# Editing a nanobody against a Rhizobium leguminosarum cupin domain-containing protein

Target sequence: MATALKVELASLRQGDGLTAAFEGRAHEAPVSFFEVDMKEGGSVPLHRHPYAELWIVADGEVAFTVDGESGPARIGEVVIVPAGIAHCFQNTGRGRLQMTCIHASDTFITEWL

Starting nanobody, numbered sequentially along the chain: QVQLVESGGGLVQAGGSLTLSCVASGRTFRIKEMGWFRQAPGKEREFVAAIIWSSGSTNYADSVKGRFTISRDDAKNTVYLQMNSLKPEETAVYYCAADLFGLGIRSFEDDNYWGQGTQVTVSS

Backbone model:
Amino acid sequence: MATALKVELASLRQGDGLTAAFEGRAHEAPVSFFEVDMKEGGSVPLHRHPYAELWIVADGEVAFTVDGESGPARIGEVVIVPAGIAHCFQNTGRGRLQMTCIHASDTFITEWL
Amino acid sequence: QVQLVESGGGLVQAGGSLTLSCVASGRTFRIKEMGWFRQAPGKEREFVAAIIWSSGSTNYADSVKGRFTISRDDAKNTVYLQMNSLKPEETAVYYCAADLFGLGIRSFEDDNYWGQGTQVTVSS
């Protein structure tokens, strides 16, 4: 490979927000991700995907519920959400939550519950 | 990018009705969800109603269920809020919001596109 392909995260944001969304389909990549940047007290309600999802906490603290089981996750931890399993999360830390959410699909597919 | 323009606000007597409209322009083919929020003076902005563009599924704040109806016109890239049986406490600026990422319009409010708002005043 002679030259790496690069995309600016800033070009993957919407509105005035800091969360970025990458769908691998547009780039012939088999994965998609959100670079989540969520304010204190923010949350995502219960949903599921037909594929697995990984959460990597870069800064802050998140409270999750996965398959009805709750717990915290912090910097240095990976949360694994199996395909088809209902989940939600909330920023329970002080300040902004920064977390990468990797979706094992080239496009986002979400079923809100 | 997307621009949102609300219209239809105004003064109405308690028990009356209004229909709000929000027209989206720009890269509208990317819109995943649209909705309405409102902000009364001195209060935090609160969710009113939303519609998922692909499925037409709707969600409402408990305080407006049965009285307000959100709908869409795909061809005009427009969302409507029919407000019936209006109460004085529903006096607020009403804002249209759009989410192009599918993050959930309520979940990442800061990441929504926002209109400039339209004033609704409900007199006693």

All structures, and all gains, losses and ties in binding, are computed estimates rather than measurements.

## 1. L100E

Problem. The binder's L100, in CDR3, hydrogen-bonds through its backbone to target Q14. Does L100E give better predicted affinity than the incumbent, here the starting design?

Solution. No, about equal affinity, so the incumbent stays. E100 keeps the bond, which probably depends little on the side chain.

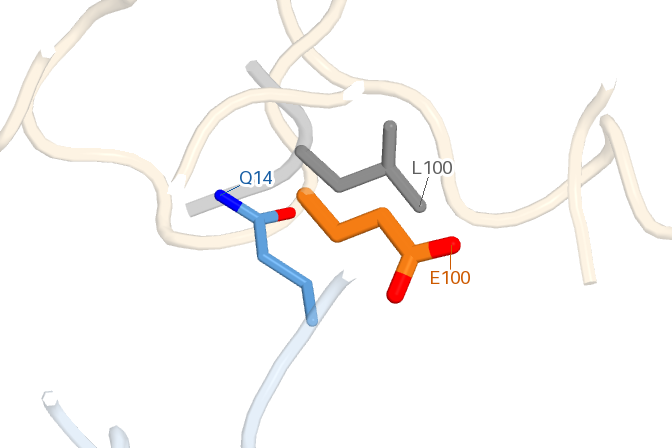
L100E beside target Q14, with the old side chain gray, the new one orange and target residues blue. The close-ups each come from a single predicted structure, whose polar contacts are dashed; some don't hold up in repeat predictions, and the text doesn't count them.

## 2. S107D

Problem. The binder's S107, in CDR3, rests against target V44. Comment on whether S107D favours or disfavours predicted binding.

Solution. It disfavours binding and is dropped. No reliable pose emerges, so any reason is tentative, but a charge may sit poorly beside a nonpolar valine.

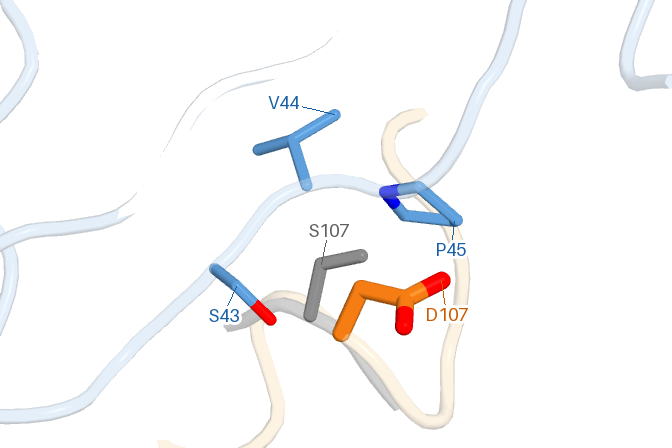
S107D with target S43, V44 and P45.

## 3. R30S

Problem. The binder's R30, in CDR1, makes no lasting contact with the target. Compared with the incumbent, does R30S improve predicted binding?

Solution. Yes, binding improves, and this mutant becomes the incumbent. S30 makes no lasting contact either, so the contacts do not explain the gain.

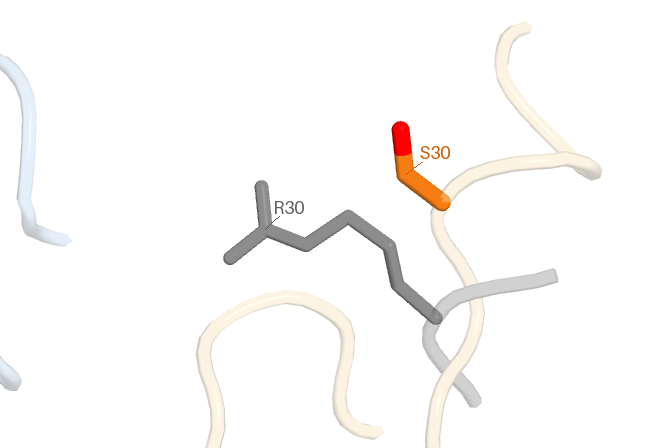
R30S, with no target residue near enough to draw.

## 4. F108W

Problem. The binder's F108, in CDR3, lies against target T19, F34, V36, M38 and V44. Say whether F108W hurts or helps predicted binding.

Solution. It hurts greatly and is discarded. W108 reaches target F89 but loses F34. This largely hydrophobic patch seems to fit a phenyl ring better than the bulkier indole.

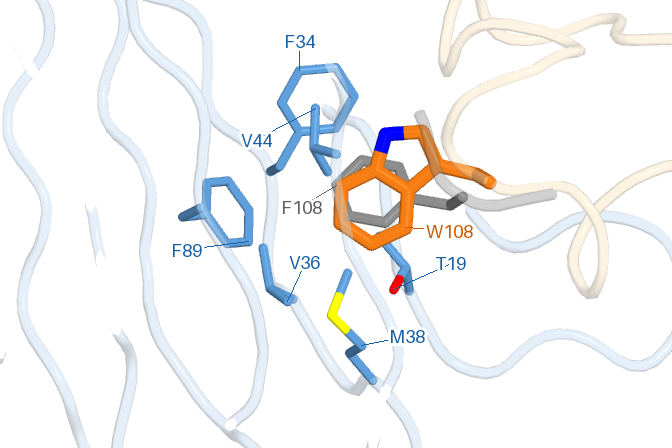
F108W among target T19, F34, V36, M38, V44 and F89.

## 5. F101A

Problem. The binder's F101, in CDR3, covers target L12, R13 and Q14. Does F101A give better predicted affinity than the incumbent?

Solution. Yes, better affinity, and the edit joins R30S in the incumbent. A101 touches only target Q14, adding a hydrogen bond from its own backbone. Although several contacts vanish, a smaller residue may let the loop settle more comfortably.

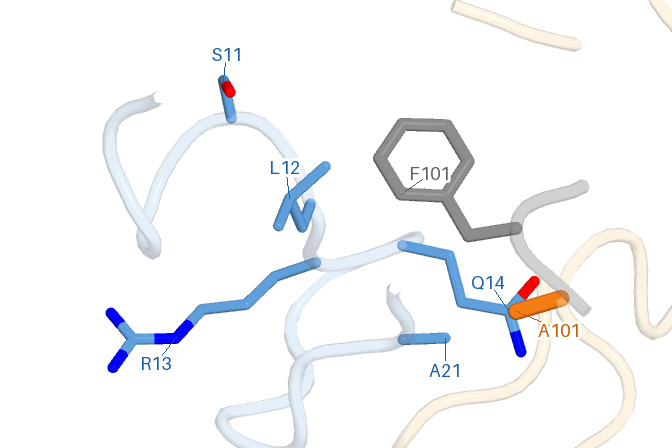
F101A with target S11, L12, R13, Q14 and A21.

## 6. S107F

Problem. The binder's S107 still touches target V44. Comment on whether S107F favours or disfavours predicted binding.

Solution. It disfavours binding, so serine stays. F107 meets target P45 and W112 instead, while binder D110 trades its salt bridge with target K39 for a backbone bond to G17. The ring may disturb the neighbouring loop residues.

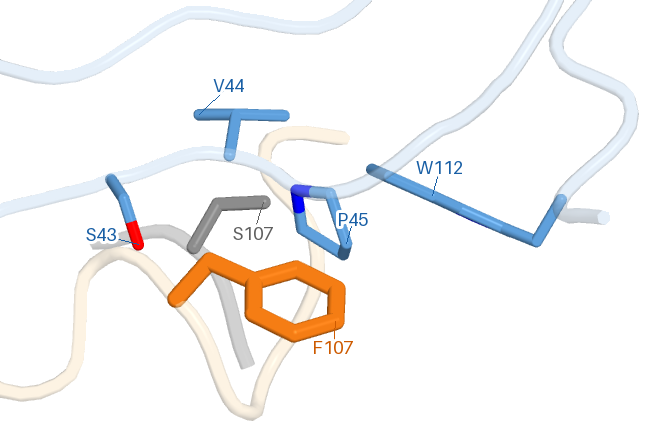
S107F with target S43, V44, P45 and W112.

## 7. A101V and L103I

Problem. In the binder's CDR3, A101 contacts target Q14, and L103 contacts target T19 and F34. Compared with the incumbent, do A101V and L103I together improve predicted binding?

Solution. Yes, binding improves, and both are carried forward. V101 spans target L12, R13 and Q14, and I103 lies on Q14 and T19. Binder A98 gains a backbone bond to Q14 as D99 loses its own bond there, and binder F108 picks up target F34. Compact branched side chains may fit well here, but neither edit can be credited alone.

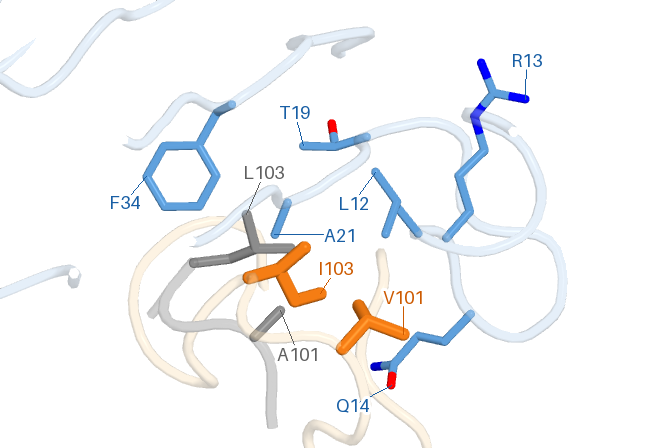
A101V and L103I with target L12, R13, Q14, T19, A21 and F34.

## 8. D111H

Problem. The binder's D111, in CDR3, touches target G17 and hydrogen-bonds to T19 and, through its backbone, to Q14. Say whether D111H hurts or helps predicted binding.

Solution. It hurts and is rejected. The pose moves, and H111 only grazes target Q14, G15 and G17. A short carboxylate, a good hydrogen-bond acceptor, probably suits this target loop better than a ring.

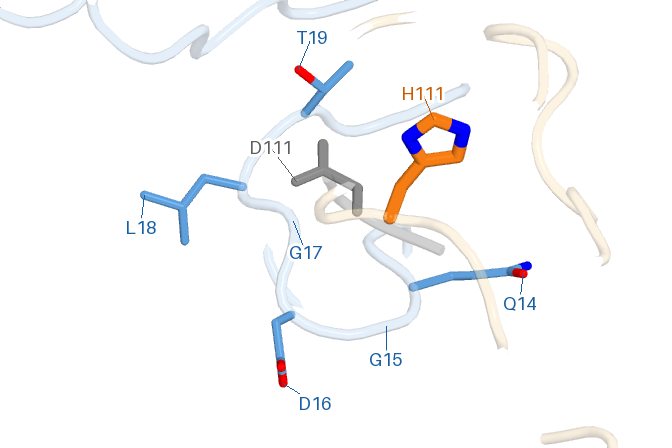
D111H beside the target loop from Q14 to T19.

## 9. D99S

Problem. The binder's D99, in CDR3, now only brushes target Q14. Does D99S give better predicted affinity than the incumbent?

Solution. No, poorer affinity, so aspartate stays. S99 hydrogen-bonds to Q14, but binder A98 loses its bond there, and binder D111 its bond to target T19. The new bond apparently fails to repay those losses.

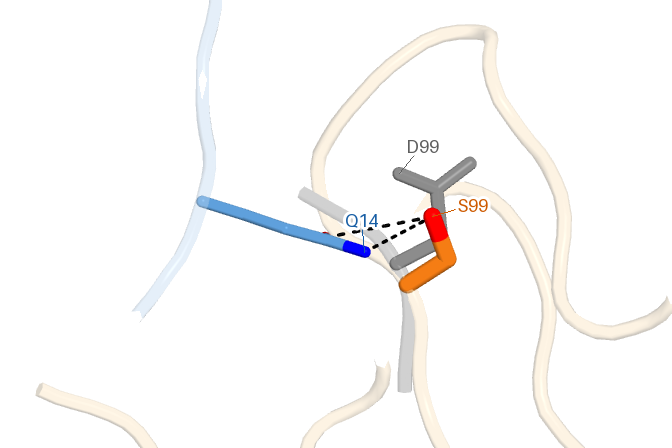
D99S beside target Q14.

## 10. V101T and R106Q

Problem. In the binder's CDR3, V101 lies along target L12, R13 and Q14, and R106 against target W112. Comment on whether V101T with R106Q favours or disfavours predicted binding.

Solution. The pair disfavours binding and is dropped. T101 touches target Q14 and A21, and Q106 moves to P45. Losing nonpolar contact with L12, or arginine's contact with the tryptophan, could each be responsible.

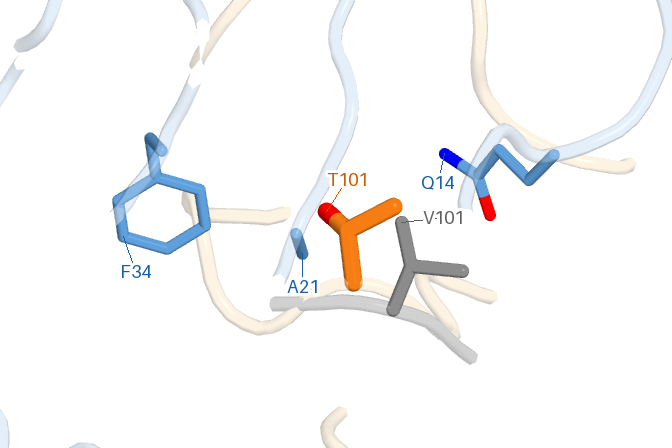
V101T with target Q14, A21 and F34, the old binder laid onto the new pose.

## 11. V101Q and S107F

Problem. The binder's V101 contacts target L12 to Q14, while its S107 skims target S43, V44 and W112. Compared with the incumbent, do V101Q and S107F improve predicted binding?

Solution. No, binding declines, and neither is kept. Q101 hydrogen-bonds to Q14 and the backbones of target S11 and R13, while F107 touches target F34, V44, H47, T110 and W112. The added contacts do not explain the decline. S107F was unfavourable alone in an earlier incumbent, so glutamine's share is unclear.

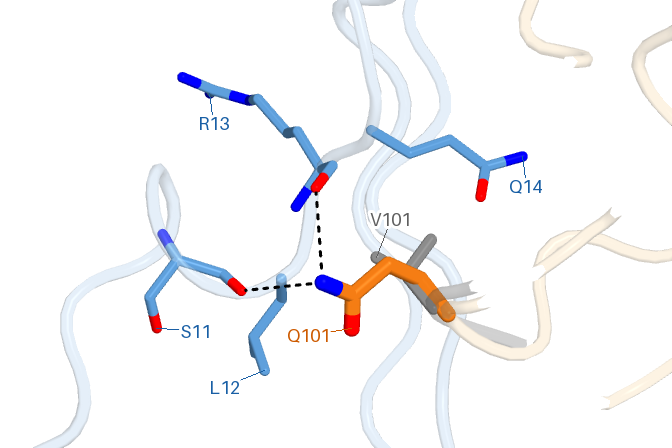
V101Q with target S11, L12, R13 and Q14.

## 12. I103L and F108N

Problem. The binder's I103 touches target Q14 and T19, and its F108 covers the patch around target V36. Say whether I103L with F108N hurts or helps predicted binding.

Solution. The pair hurts greatly and is discarded. In a shifted pose, N108 keeps only target M38 and bonds to the backbone of D37, while L103 moves onto F34, V36 and V44. Losing the aromatic ring is the likelier cause, though the edits are not separated.

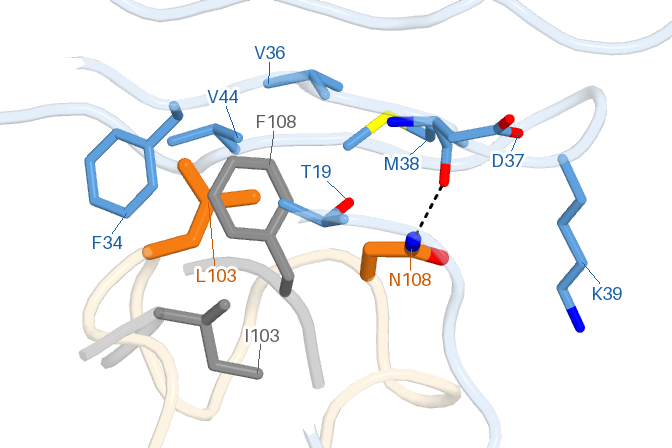
F108N and I103L with target T19, F34, V36, D37, M38, K39 and V44.

## 13. V101F and F108W

Problem. The binder's V101 rests on target L12 to Q14, and its F108 on target T19, F34, V36, M38 and V44. Do V101F and F108W give better predicted affinity than the incumbent?

Solution. No, far poorer affinity, and the incumbent stands. F101 trades target L12 for A21, and W108 again misses F34. Both positions may be overfilled, although F108W alone has already caused a large drop.

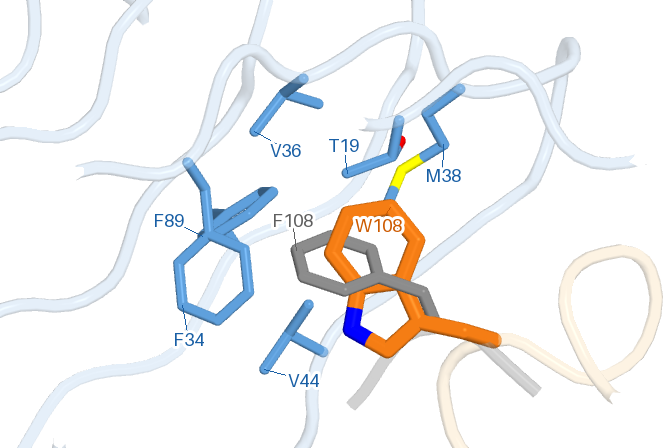
F108W with target T19, F34, V36, M38, V44 and F89.

## 14. A98K

Problem. The binder's A98, at the base of CDR3, hydrogen-bonds through its backbone to target Q14. Comment on whether A98K favours or disfavours predicted binding.

Solution. It strongly disfavours binding, so alanine stays. The mutant has no dependable pose to inspect. A long, charged lysine may simply not fit where the loop begins.

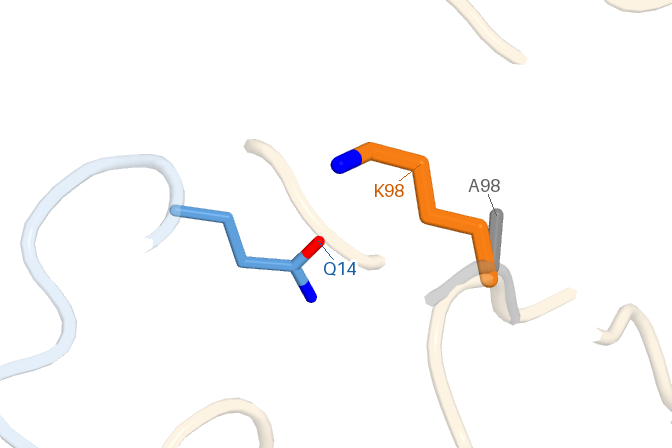
A98K near target Q14, the mutant laid onto the earlier design's pose.

## 15. D111V

Problem. The binder's D111 bonds to target Q14 and T19 and touches G17. Compared with the incumbent, does D111V improve predicted binding?

Solution. No, binding declines sharply, and the edit is rejected. The binder repositions, with V111 against target Q14, T19 and F34 and backbone-bonded to G15. Binder A98 and L100 both lose their bonds to Q14. Valine's side chain cannot hydrogen-bond to T19, which may unsettle the whole network.

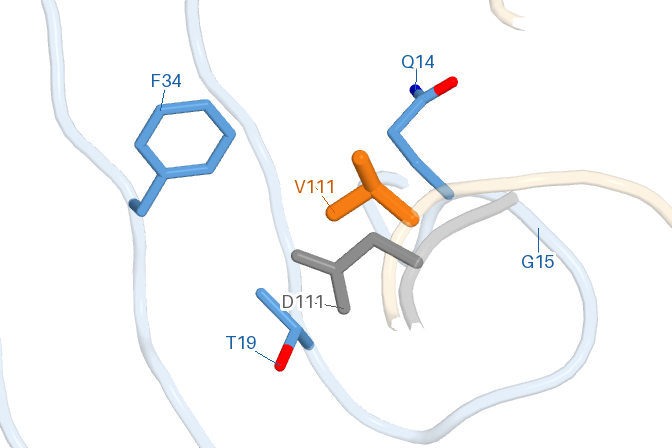
D111V with target Q14, G15, T19 and F34, the old binder laid onto the new pose.

## 16. V101E

Problem. The binder's V101 sits against target L12, R13 and Q14. Say whether V101E hurts or helps predicted binding.

Solution. It hurts, so valine stays. E101 contacts only Q14 and forms no salt bridge with nearby R13. A compact nonpolar group seems to suit this spot better than a longer, charged one.

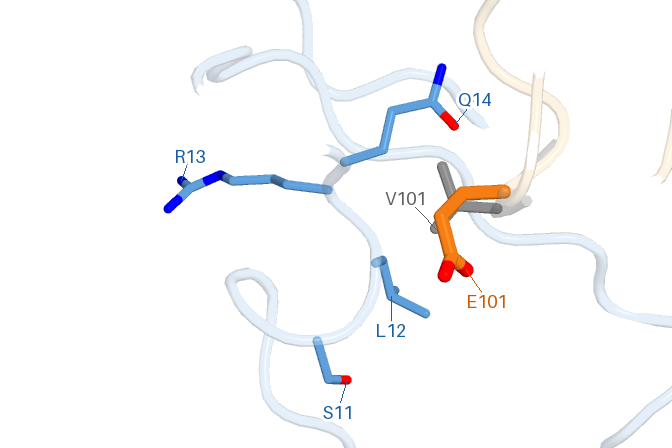
V101E with target S11, L12, R13 and Q14.

## 17. F108P

Problem. The binder's F108 spans target T19, F34, V36, M38 and V44. Does F108P give better predicted affinity than the incumbent?

Solution. No, far poorer affinity, and the mutant is set aside. The pose changes, and P108 reaches only M38. Proline probably leaves the patch unfilled, and may also constrain the loop's backbone.

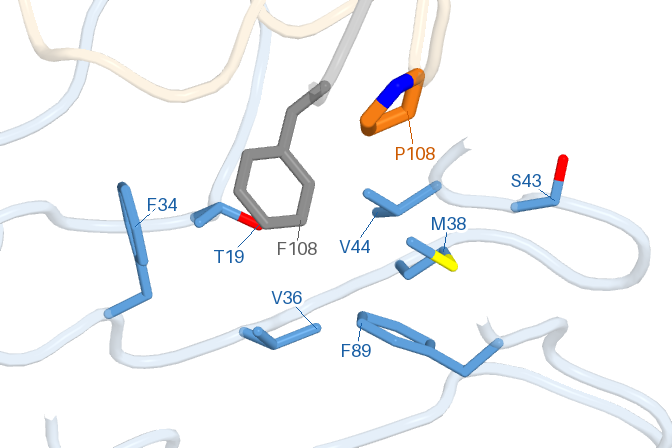
F108P with target T19, F34, V36, M38, S43, V44 and F89.

## 18. V101F and D111V

Problem. The binder's V101 touches target L12 to Q14, and its D111 engages target Q14, G17 and T19. Comment on whether V101F with D111V favours or disfavours predicted binding.

Solution. The pair strongly disfavours binding and is not kept. No trustworthy pose is found. D111V alone is already very costly, so the phenylalanine's contribution is unknown.

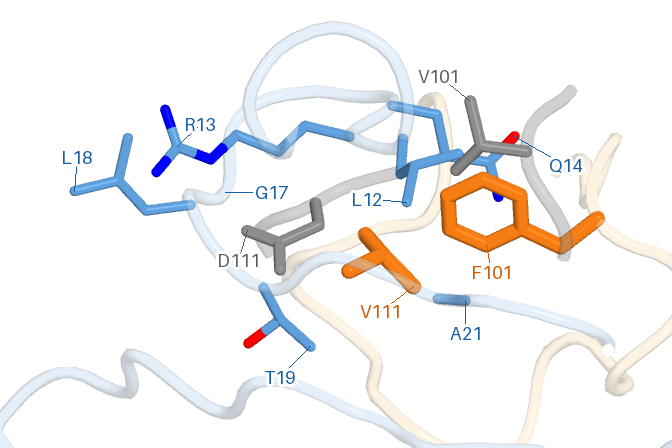
V101F and D111V with target L12, R13, Q14, G17, L18, T19 and A21.

## What the predictions favour

The best design is the mutant from trial 7, carrying R30S, F101V and L103I relative to the start. Its predicted binding is far better than the starting design's, and its interface is modelled with confidence.

Final sequence: QVQLVESGGGLVQAGGSLTLSCVASGRTFSIKEMGWFRQAPGKEREFVAAIIWSSGSTNYADSVKGRFTISRDDAKNTVYLQMNSLKPEETAVYYCAADLVGIGIRSFEDDNYWGQGTQVTVSS

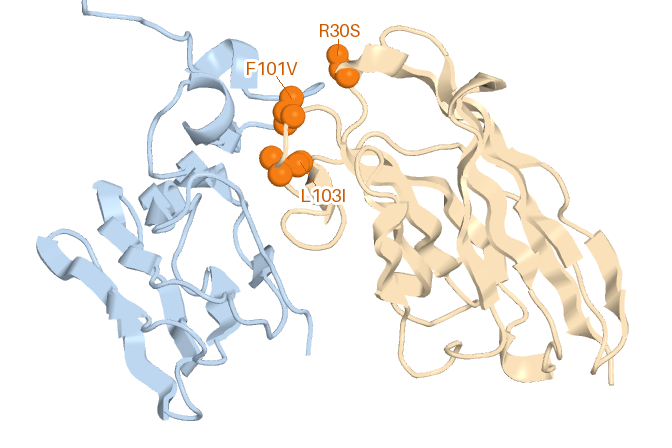
The final complex, with the target pale blue, the binder pale orange and the changed side chains as orange spheres.

CDR3 carries most of the interface. The predictions favour phenylalanine at binder position 108, on the hydrophobic patch of target F34, V36, M38 and V44, and aspartate at 111, hydrogen-bonded to target T19. Target Q14 is the polar hub, bonded to the backbones of binder A98, L100 and D111. Beside it, a small nonpolar residue suits binder position 101, and valine there with isoleucine at 103 is the best pairing tried.

Around this core, binder K32 and D110 form salt bridges with target E23 and K39 respectively, binder R106 rests on target W112, and binder Y113 on target Q14 and G15. Serine is preferred to arginine at binder position 30, for reasons the contacts do not show.

In the binder, the predictions argue against replacing F108 or D111, against lysine at 98, serine at 99, phenylalanine or glutamate at 101, and aspartate or phenylalanine at 107. Extra contacts alone are a poor guide, since several mutants gain some and are still predicted to bind less well.